Biochemist: How does the starting nanobody sit on its target, a response regulator receiver domain-containing protein from Desulfotignum? Numbering is sequential along each chain, not by an antibody scheme.

Target: MIYAVLAAKDKQTFEKMAGVLQQSPMDIQWTDTGKSVLERISRAGEKGEKIDLVIMDETLADMTGRELVEQVTMTSPMTSCVAVSTLSADEFHETYEGYGVLMQLPPAPDAESGEKLVAILKKLNLIVI

Starting nanobody: QVQLQESGGGTVQPGGSLKLSCSAAPEIFSRFAIVGWFRQAPGQEREFVAGINLKRDKTYYADSVKGRFTISRDNAMNAVYLQMNSVKAEDTAVYYCAARGKDVEYESFELYVYWGQGTQVTVSS

Backbone model:
């Protein structure tokens, strides 16, 4: 079972992609702030639980997805991140280097985005247990 | 298989000091973007202690160790250190070094966390 948090200002932003992700053994929770993501990671740790994956929109209600990736990466290295960005592939790589991001997503990710993410998680053996 | 090597663990009296070291082969260490120290006491989950972002030269500390522990780097030695001062009984744990860096197969993204085997720190009076 993979425990994932999807962060976006609008719950519908990831709806199509989430439909594909839910075909895998994933527990998916939604929130609209980076602060809530960080609080969930902290609370999971207190209960002996974990958050395996955070998928964030480019802009959240309280911070950018880029700022959130930095905070998640520094405090929860076992958590993988996937970020929405309008940057080109080269600009995304340069901007997100050093923060442990698995892939870039386009705005309003769809079923194809979900399939790509599942394939990466399987290839990296992160969809296990 | 990439390995991190921790050293410097042992027994220390309350209020004392200890320095932990985390190192890797030069060609592996050069791939690191972030190195962190974590600890796990018996029956508890692994918790974050301190981290350093090698690309941005930023350090981060858990509130429980802020002001007592210092994380630092030595690029010549391909190592990251955790200086533990004013240690307390609750600092007793296995300390793990972990790093994020580019994997050899997926060089475009930092997809992999490297972990050491752990080093025991025991604070006893």
């Amino acid at each position: 079972m993979i425990y994932a948090v999807l962060a976006a200002k609008d719950k519908q932003t990831f709806e199509k992609m989430a439909g594909v992700l839910q075909q895998s053994p994933m527990d998916i929770q939604w929130t609209d702030t980076g602060k809530s993501v960080l609080e969930r990671i902290s609370r999971a740790g207190e209960k002996g639980e974990k958050i395996d994956l955070v998928i964030m929109d480019e802009t959240l209600a309280d911070m950018t997805g880029r700022e959130l990736v930095e905070q998640v990466t520094m405090t929860s290295p076992m958590t993988s991140c996937v970020a929405v960005s309008t940057l080109s592939a080269d600009e995304f790589h340069e901007t997100y280097e050093g923060y442990g991001v698995l892939m870039q997503l386009p705005p309003a990710p769809d079923a194809e985005s979900g399939e790509k993410l599942v394939a990466i998680l399987k290839k990296l053996n992160l969809i296990v247990i | 298989q990439v390995q991190l090597q921790e050293s410097g663990g042992g027994t220390v009296q309350p209020g004392g000091s200890l320095k932990l070291s985390c190192s890797a082969a030069p060609e592996i260490f050069s791939r690191f973007a972030i190195v962190g120290w974590f600890r796990q006491a018996p029956g508890q989950e692994r918790e974050f202690v301190a981290g350093i972002n090698l690309k941005r030269d930023k350090t981060y500390y858990a509130d429980s160790v802020k002001g007592r522990f210092t994380i630092s780097r030595d690029n010549a030695m391909n190592a990251v250190y955790l200086q533990m001062n004013s240690v307390k009984a609750e600092d007793t744990a296995v300390y793990y070094c972990a790093a994020r860096g580019k994997d050899v197969e997926y060089e475009s993204f930092e997809l992999y966390v490297y972990w050491g085997q752990g080093t025991q720190v025991t604070v006893s009076s």

Structural biologist: The structures and binding outcomes here are all computed, not measured. CDR1 touches target Thr73, Met74 and Gly98, while CDR2 forms salt bridges with target Glu70 and Glu97. CDR3 lies along the target's Gly98 to Leu102 loop and reaches the helix bearing Lys123 and Leu124. This design is our first reference.

Biochemist: What does Arg56→Asn + Ser108→Asp do?

Structural biologist: Predicted binding is reduced. Binder Arg56 packs against and hydrogen-bonds to target Tyr99, whereas Ser108 in CDR3 has no steady partner. Shorter asparagine may not reach that ring, but the mutant cannot be placed reliably.

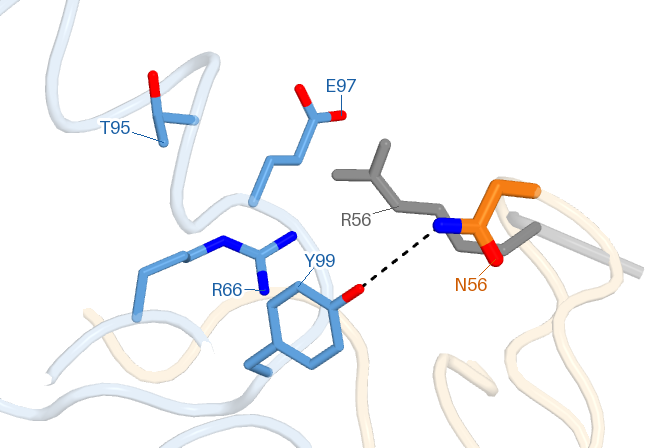
Arg56→Asn, old side chain gray and new orange, with target Arg66, Glu97 and Tyr99 in blue. These views use one predicted model apiece and draw its polar contacts as dashes; the text counts only contacts that most of the models share.

Biochemist: And Ala33→Ser + Ile34→Ala + Tyr60→Trp + Glu110→Gly?

Structural biologist: This is predicted to bind better and becomes the reference. The pose shifts, with CDR1's Ser33 against target Glu97 and its Ala34 against target Gly98. In CDR2, tryptophan gives up a hydrogen bond to target Glu70 but covers Thr73 as well as Met74. Binder Gly110 trades glutamate's loop contacts for a backbone-to-backbone hydrogen bond with target Val101, perhaps because glycine allows a closer approach.

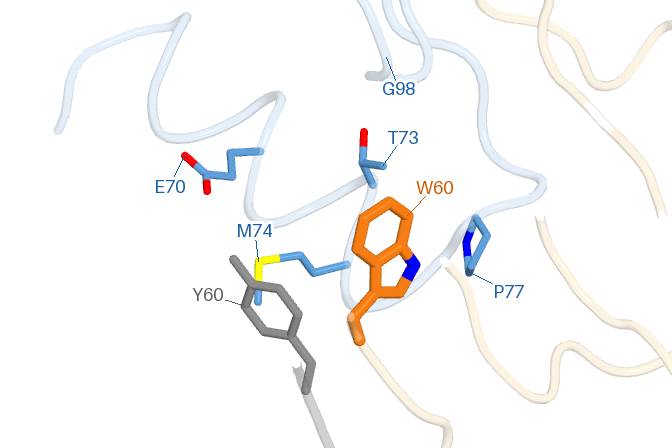
Tyr60→Trp with target Glu70, Thr73 and Met74.

Biochemist: What about Lys55→Asn + Tyr106→Phe + Phe109→Trp + Gly110→Asp?

Structural biologist: The predicted effect is negative. Binder position 55 loses its salt bridge to target Glu94, and the larger ring at 109 leaves target His93 and Tyr96 for Phe92. Aspartate keeps the bond to target Val101, and binder Phe106 gains packing, but apparently too little to compensate.

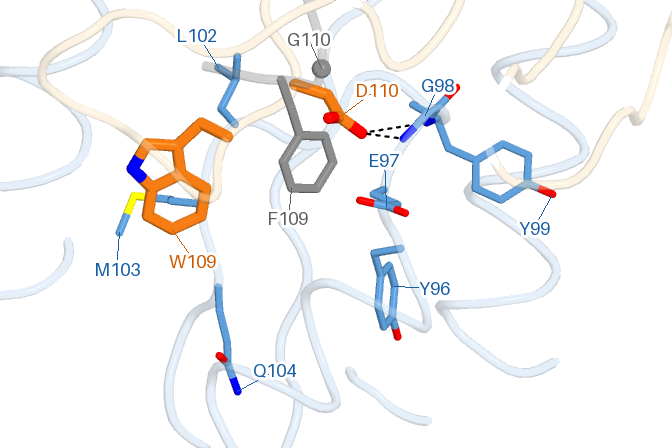
Phe109→Trp + Gly110→Asp with target Tyr96, Gly98 and Tyr99.

Biochemist: How does Asn53→Tyr + Arg56→Lys + Asp103→Gly + Glu107→Leu fare?

Structural biologist: It is less likely to bind, by the model. Tyrosine reaches target Thr73 but drops asparagine's bond to the Glu97 backbone. Lysine stays near the target's positive Arg66 without arginine's backbone bonds or Tyr99 packing, plausibly leaving only repulsion. Neither CDR3 position has a steady contact before or after.

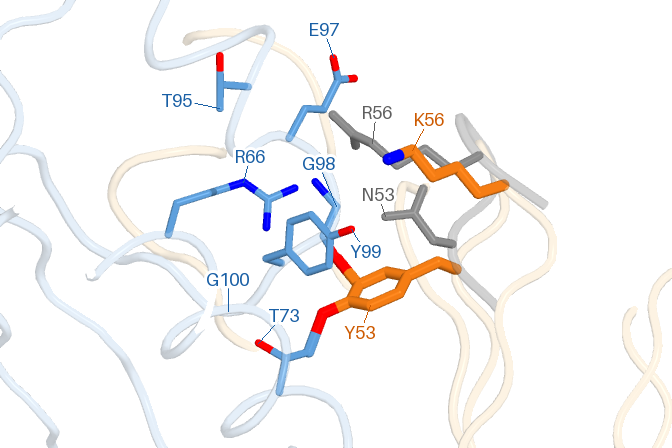
Arg56→Lys + Asn53→Tyr with target Arg66, Thr73, Glu97 and Tyr99.

Biochemist: And Ser33→Ala + Trp60→Tyr + Tyr106→Thr + Glu107→Val?

Structural biologist: Predicted binding is essentially unchanged, so the reference stays. Alanine still touches target Glu97, and threonine loses only a glancing contact. Tyrosine lets go of target Thr73 while valine picks up Lys123 and Leu124, so losses and gains may cancel.

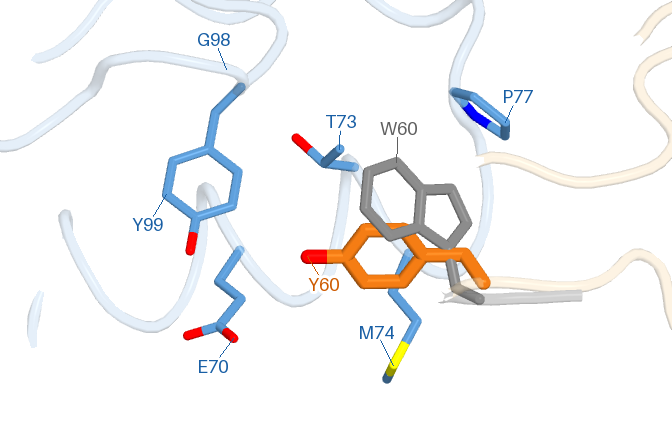
Trp60→Tyr with target Thr73 and Met74.

Biochemist: What happens with Arg56→Asn + Tyr112→Ile?

Structural biologist: The pair is predicted to be damaging. In the reference, arginine bonds to the target backbone at Glu94, Thr95 and Glu97, and CDR3's Tyr112 rests on target Pro77. Smaller side chains might forfeit those contacts, though the mutant's pose is too uncertain to tell.

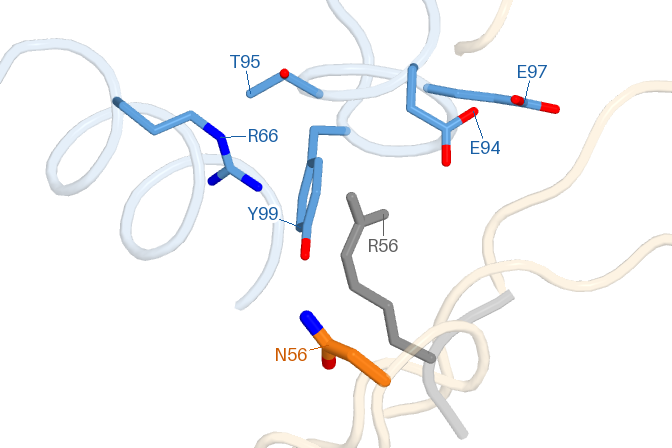
Arg56→Asn with target Glu94, Thr95, Glu97 and Tyr99.

Biochemist: What of Val104→Lys + Tyr106→Ser + Glu107→Phe + Val113→Ile?

Structural biologist: Predicted binding is improved, and all four CDR3 mutations enter the reference. Two idle positions find partners: lysine forms a salt bridge with target Asp90 and leans on His93, while phenylalanine meets target Ile120, Lys123 and Leu124. Pairing opposite charges and covering a largely nonpolar helix face could both help. The serine and isoleucine make no lasting contact.

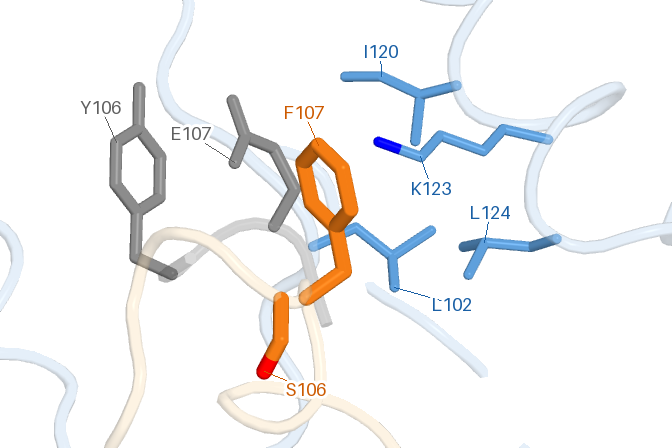
Glu107→Phe + Tyr106→Ser with target Ile120, Lys123 and Leu124, the old binder overlaid on the new pose.

Biochemist: And Trp60→Tyr + Lys104→Ser + Phe107→Tyr + Gly110→Leu?

Structural biologist: This mutant is predicted to bind far worse. The pose shifts, the salt bridges to target Asp90 and Glu94 and the Val101 backbone bond disappear, and both tyrosines touch less than the rings they replace. Leucine may be too bulky where glycine lies against the loop.

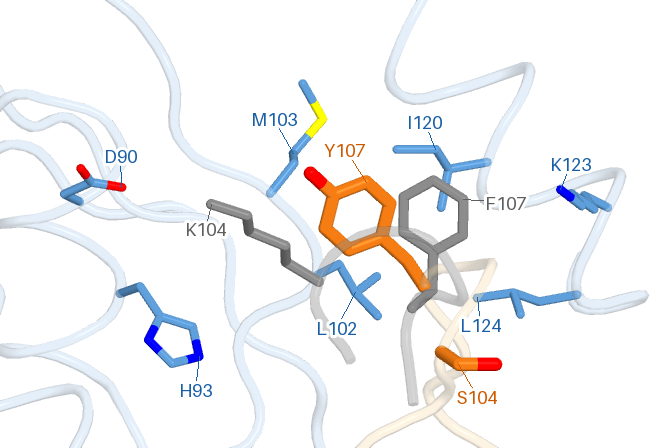
Phe107→Tyr + Lys104→Ser with target Asp90, His93 and Ile120.

Biochemist: How about Asn53→Phe + Arg100→Trp + Phe109→Ile + Leu111→Ile?

Structural biologist: The predicted effect is strongly negative, and no dependable pose emerges. Binder Asn53 and Arg100 normally bond to the target backbone at Glu97 and Pro77, which bulky aromatics may be unable to copy. The isoleucines could also disturb CDR3's packing around target Tyr96 and Leu124.

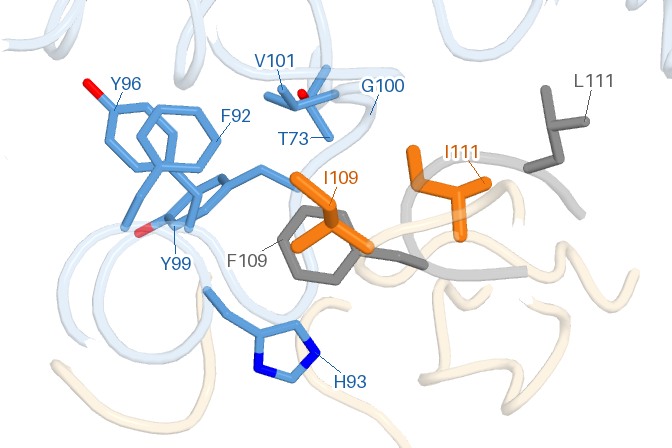
Phe109→Ile + Leu111→Ile with target His93, Tyr96 and Val101.

Biochemist: What does Ala34→Ile + Trp60→Tyr + Phe107→Ile + Gly110→Leu give?

Structural biologist: Predicted binding is sharply reduced. With no trustworthy pose, I can only infer that enlarging binder Ala34 and Gly110 crowds target Gly98 and Val101, while the smaller residues at 60 and 107 cover the target's helices less well.

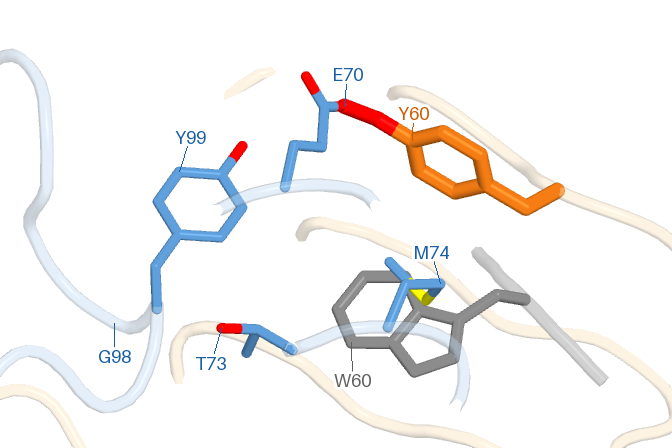
Trp60→Tyr with target Glu70, Thr73 and Met74.

Biochemist: And Ser33→Gly + Arg56→Asp + Arg100→Phe + Phe109→Ala?

Structural biologist: By the model, it is much less likely to bind. Its placement is unresolved, but it removes two arginines that bond to the target backbone, along with a ring nestled among target His93, Tyr96, Glu97 and Val101. Alanine's methyl group probably offers little in exchange.

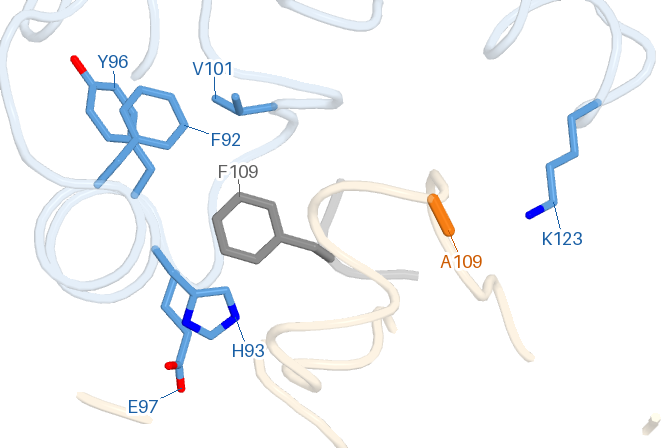
Phe109→Ala with target His93, Tyr96 and Val101, the mutant overlaid on the reference pose.

Biochemist: What about Arg56→Thr + Arg100→Leu + Phe107→Tyr + Tyr112→Phe?

Structural biologist: It is predicted to bind worse. Threonine finds no steady partner, and leucine touches target Gly98 and Tyr99 but cannot hydrogen-bond to Pro77. Binder Tyr107 leaves the helix and only grazes target Leu102, perhaps because its hydroxyl suits the nonpolar patch less. Binder Phe112 settles against target Pro77.

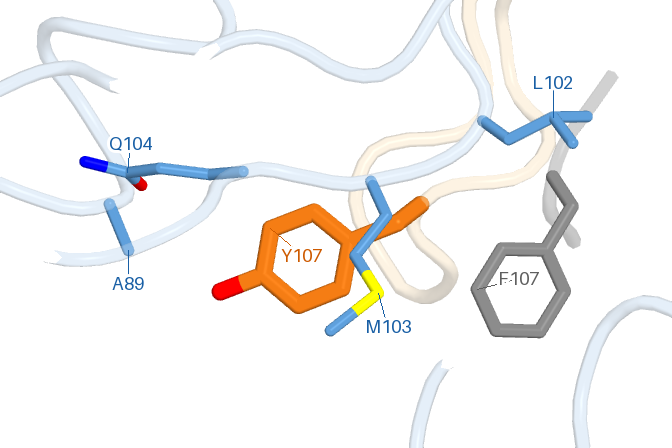
Phe107→Tyr with target Leu102 and Met103, the old binder overlaid on the new pose.

Biochemist: And Arg56→Tyr + Phe109→Asn?

Structural biologist: Together they are predicted to be advantageous, making this the reference. Tyrosine keeps contact with target Tyr99 and the Thr95 backbone without putting positive charge beside Arg66. Asparagine replaces ring packing with hydrogen bonds to the target backbone at Tyr96, Gly98, Tyr99 and Val101; an amide both donates and accepts, which seems to suit this loop. Binder Gly110 also gains a bond to target Ser80, although binder Lys58 loses its salt bridge.

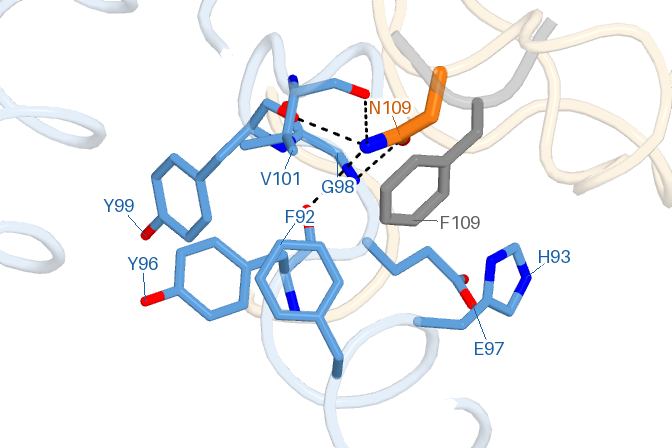
Phe109→Asn with target Tyr96, Gly98, Tyr99 and Val101.

Biochemist: How does Tyr56→Met + Arg100→Gln fare?

Structural biologist: Predicted binding is greatly reduced. Methionine still touches target Tyr99 and glutamine reaches Gly98, but the bonds to the Thr95 and Pro77 backbone are gone. Binder Asn109 also loses most of its hydrogen bonding, suggesting that one or both mutated positions help seat it.

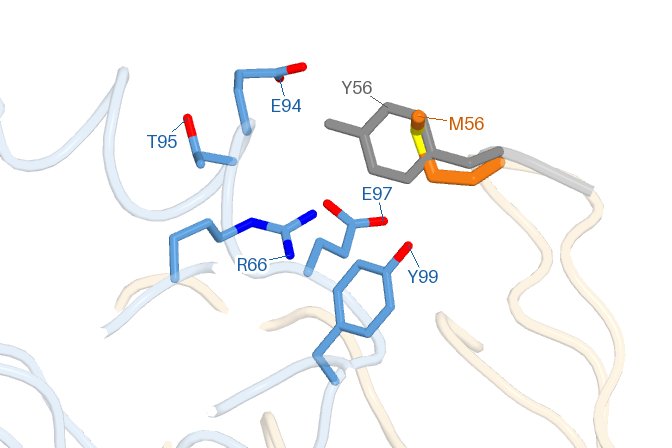
Tyr56→Met with target Arg66, Thr95 and Tyr99.

Biochemist: And Ala34→Gly + Arg100→Gln + Phe107→Gly + Gly110→Ala?

Structural biologist: These are predicted to be severely damaging. In order, they give up packing on target Gly98, the Pro77 bond, packing on Ile120, and the bonds to Ser80 and Val101. Binder Asn109's network frays again, hinting at the shared Arg100→Gln without isolating it.

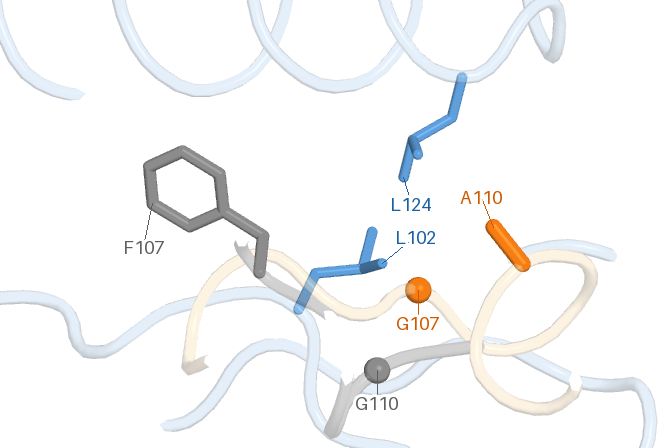
Gly110→Ala + Phe107→Gly with target Leu102 and Leu124, the old binder overlaid on the new pose.

Biochemist: Which design is best overall?

Structural biologist: The one carrying Ala33→Ser + Ile34→Ala + Arg56→Tyr + Tyr60→Trp + Val104→Lys + Tyr106→Ser + Glu107→Phe + Phe109→Asn + Glu110→Gly + Val113→Ile. It is predicted to bind far better than the start, with moderate confidence in the interface.

Its sequence: QVQLQESGGGTVQPGGSLKLSCSAAPEIFSRFSAVGWFRQAPGQEREFVAGINLKYDKTWYADSVKGRFTISRDNAMNAVYLQMNSVKAEDTAVYYCAARGKDKESFSNGLYIYWGQGTQVTVSS

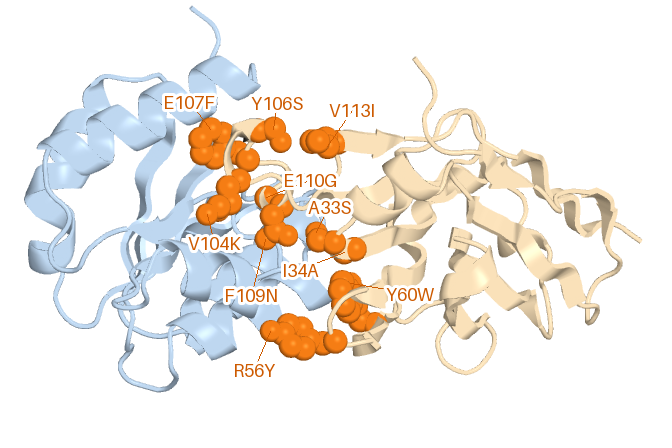
The final complex, target pale blue and binder pale orange, with side chains that differ from the start as orange spheres.

Biochemist: So what does this target want from a binder?

Structural biologist: The mutations come in groups, so individual roles are inferred. The predictions favor hydrogen bonds to the backbone in and around the target's Glu97 to Val101 loop, from binder Asn53, Tyr56, Asn109 and Gly110, with binder Arg100 holding the backbone of target Pro77. Around that center they favor aromatics at binder 60 and 107, against target Met74 and Ile120, and lysines at binder 55 and 104, facing target Glu94 and Asp90. They argue against enlarging binder Ala34 or Gly110, replacing its Arg100, or giving positions 56 and 109 side chains that surrender their contacts without making new ones.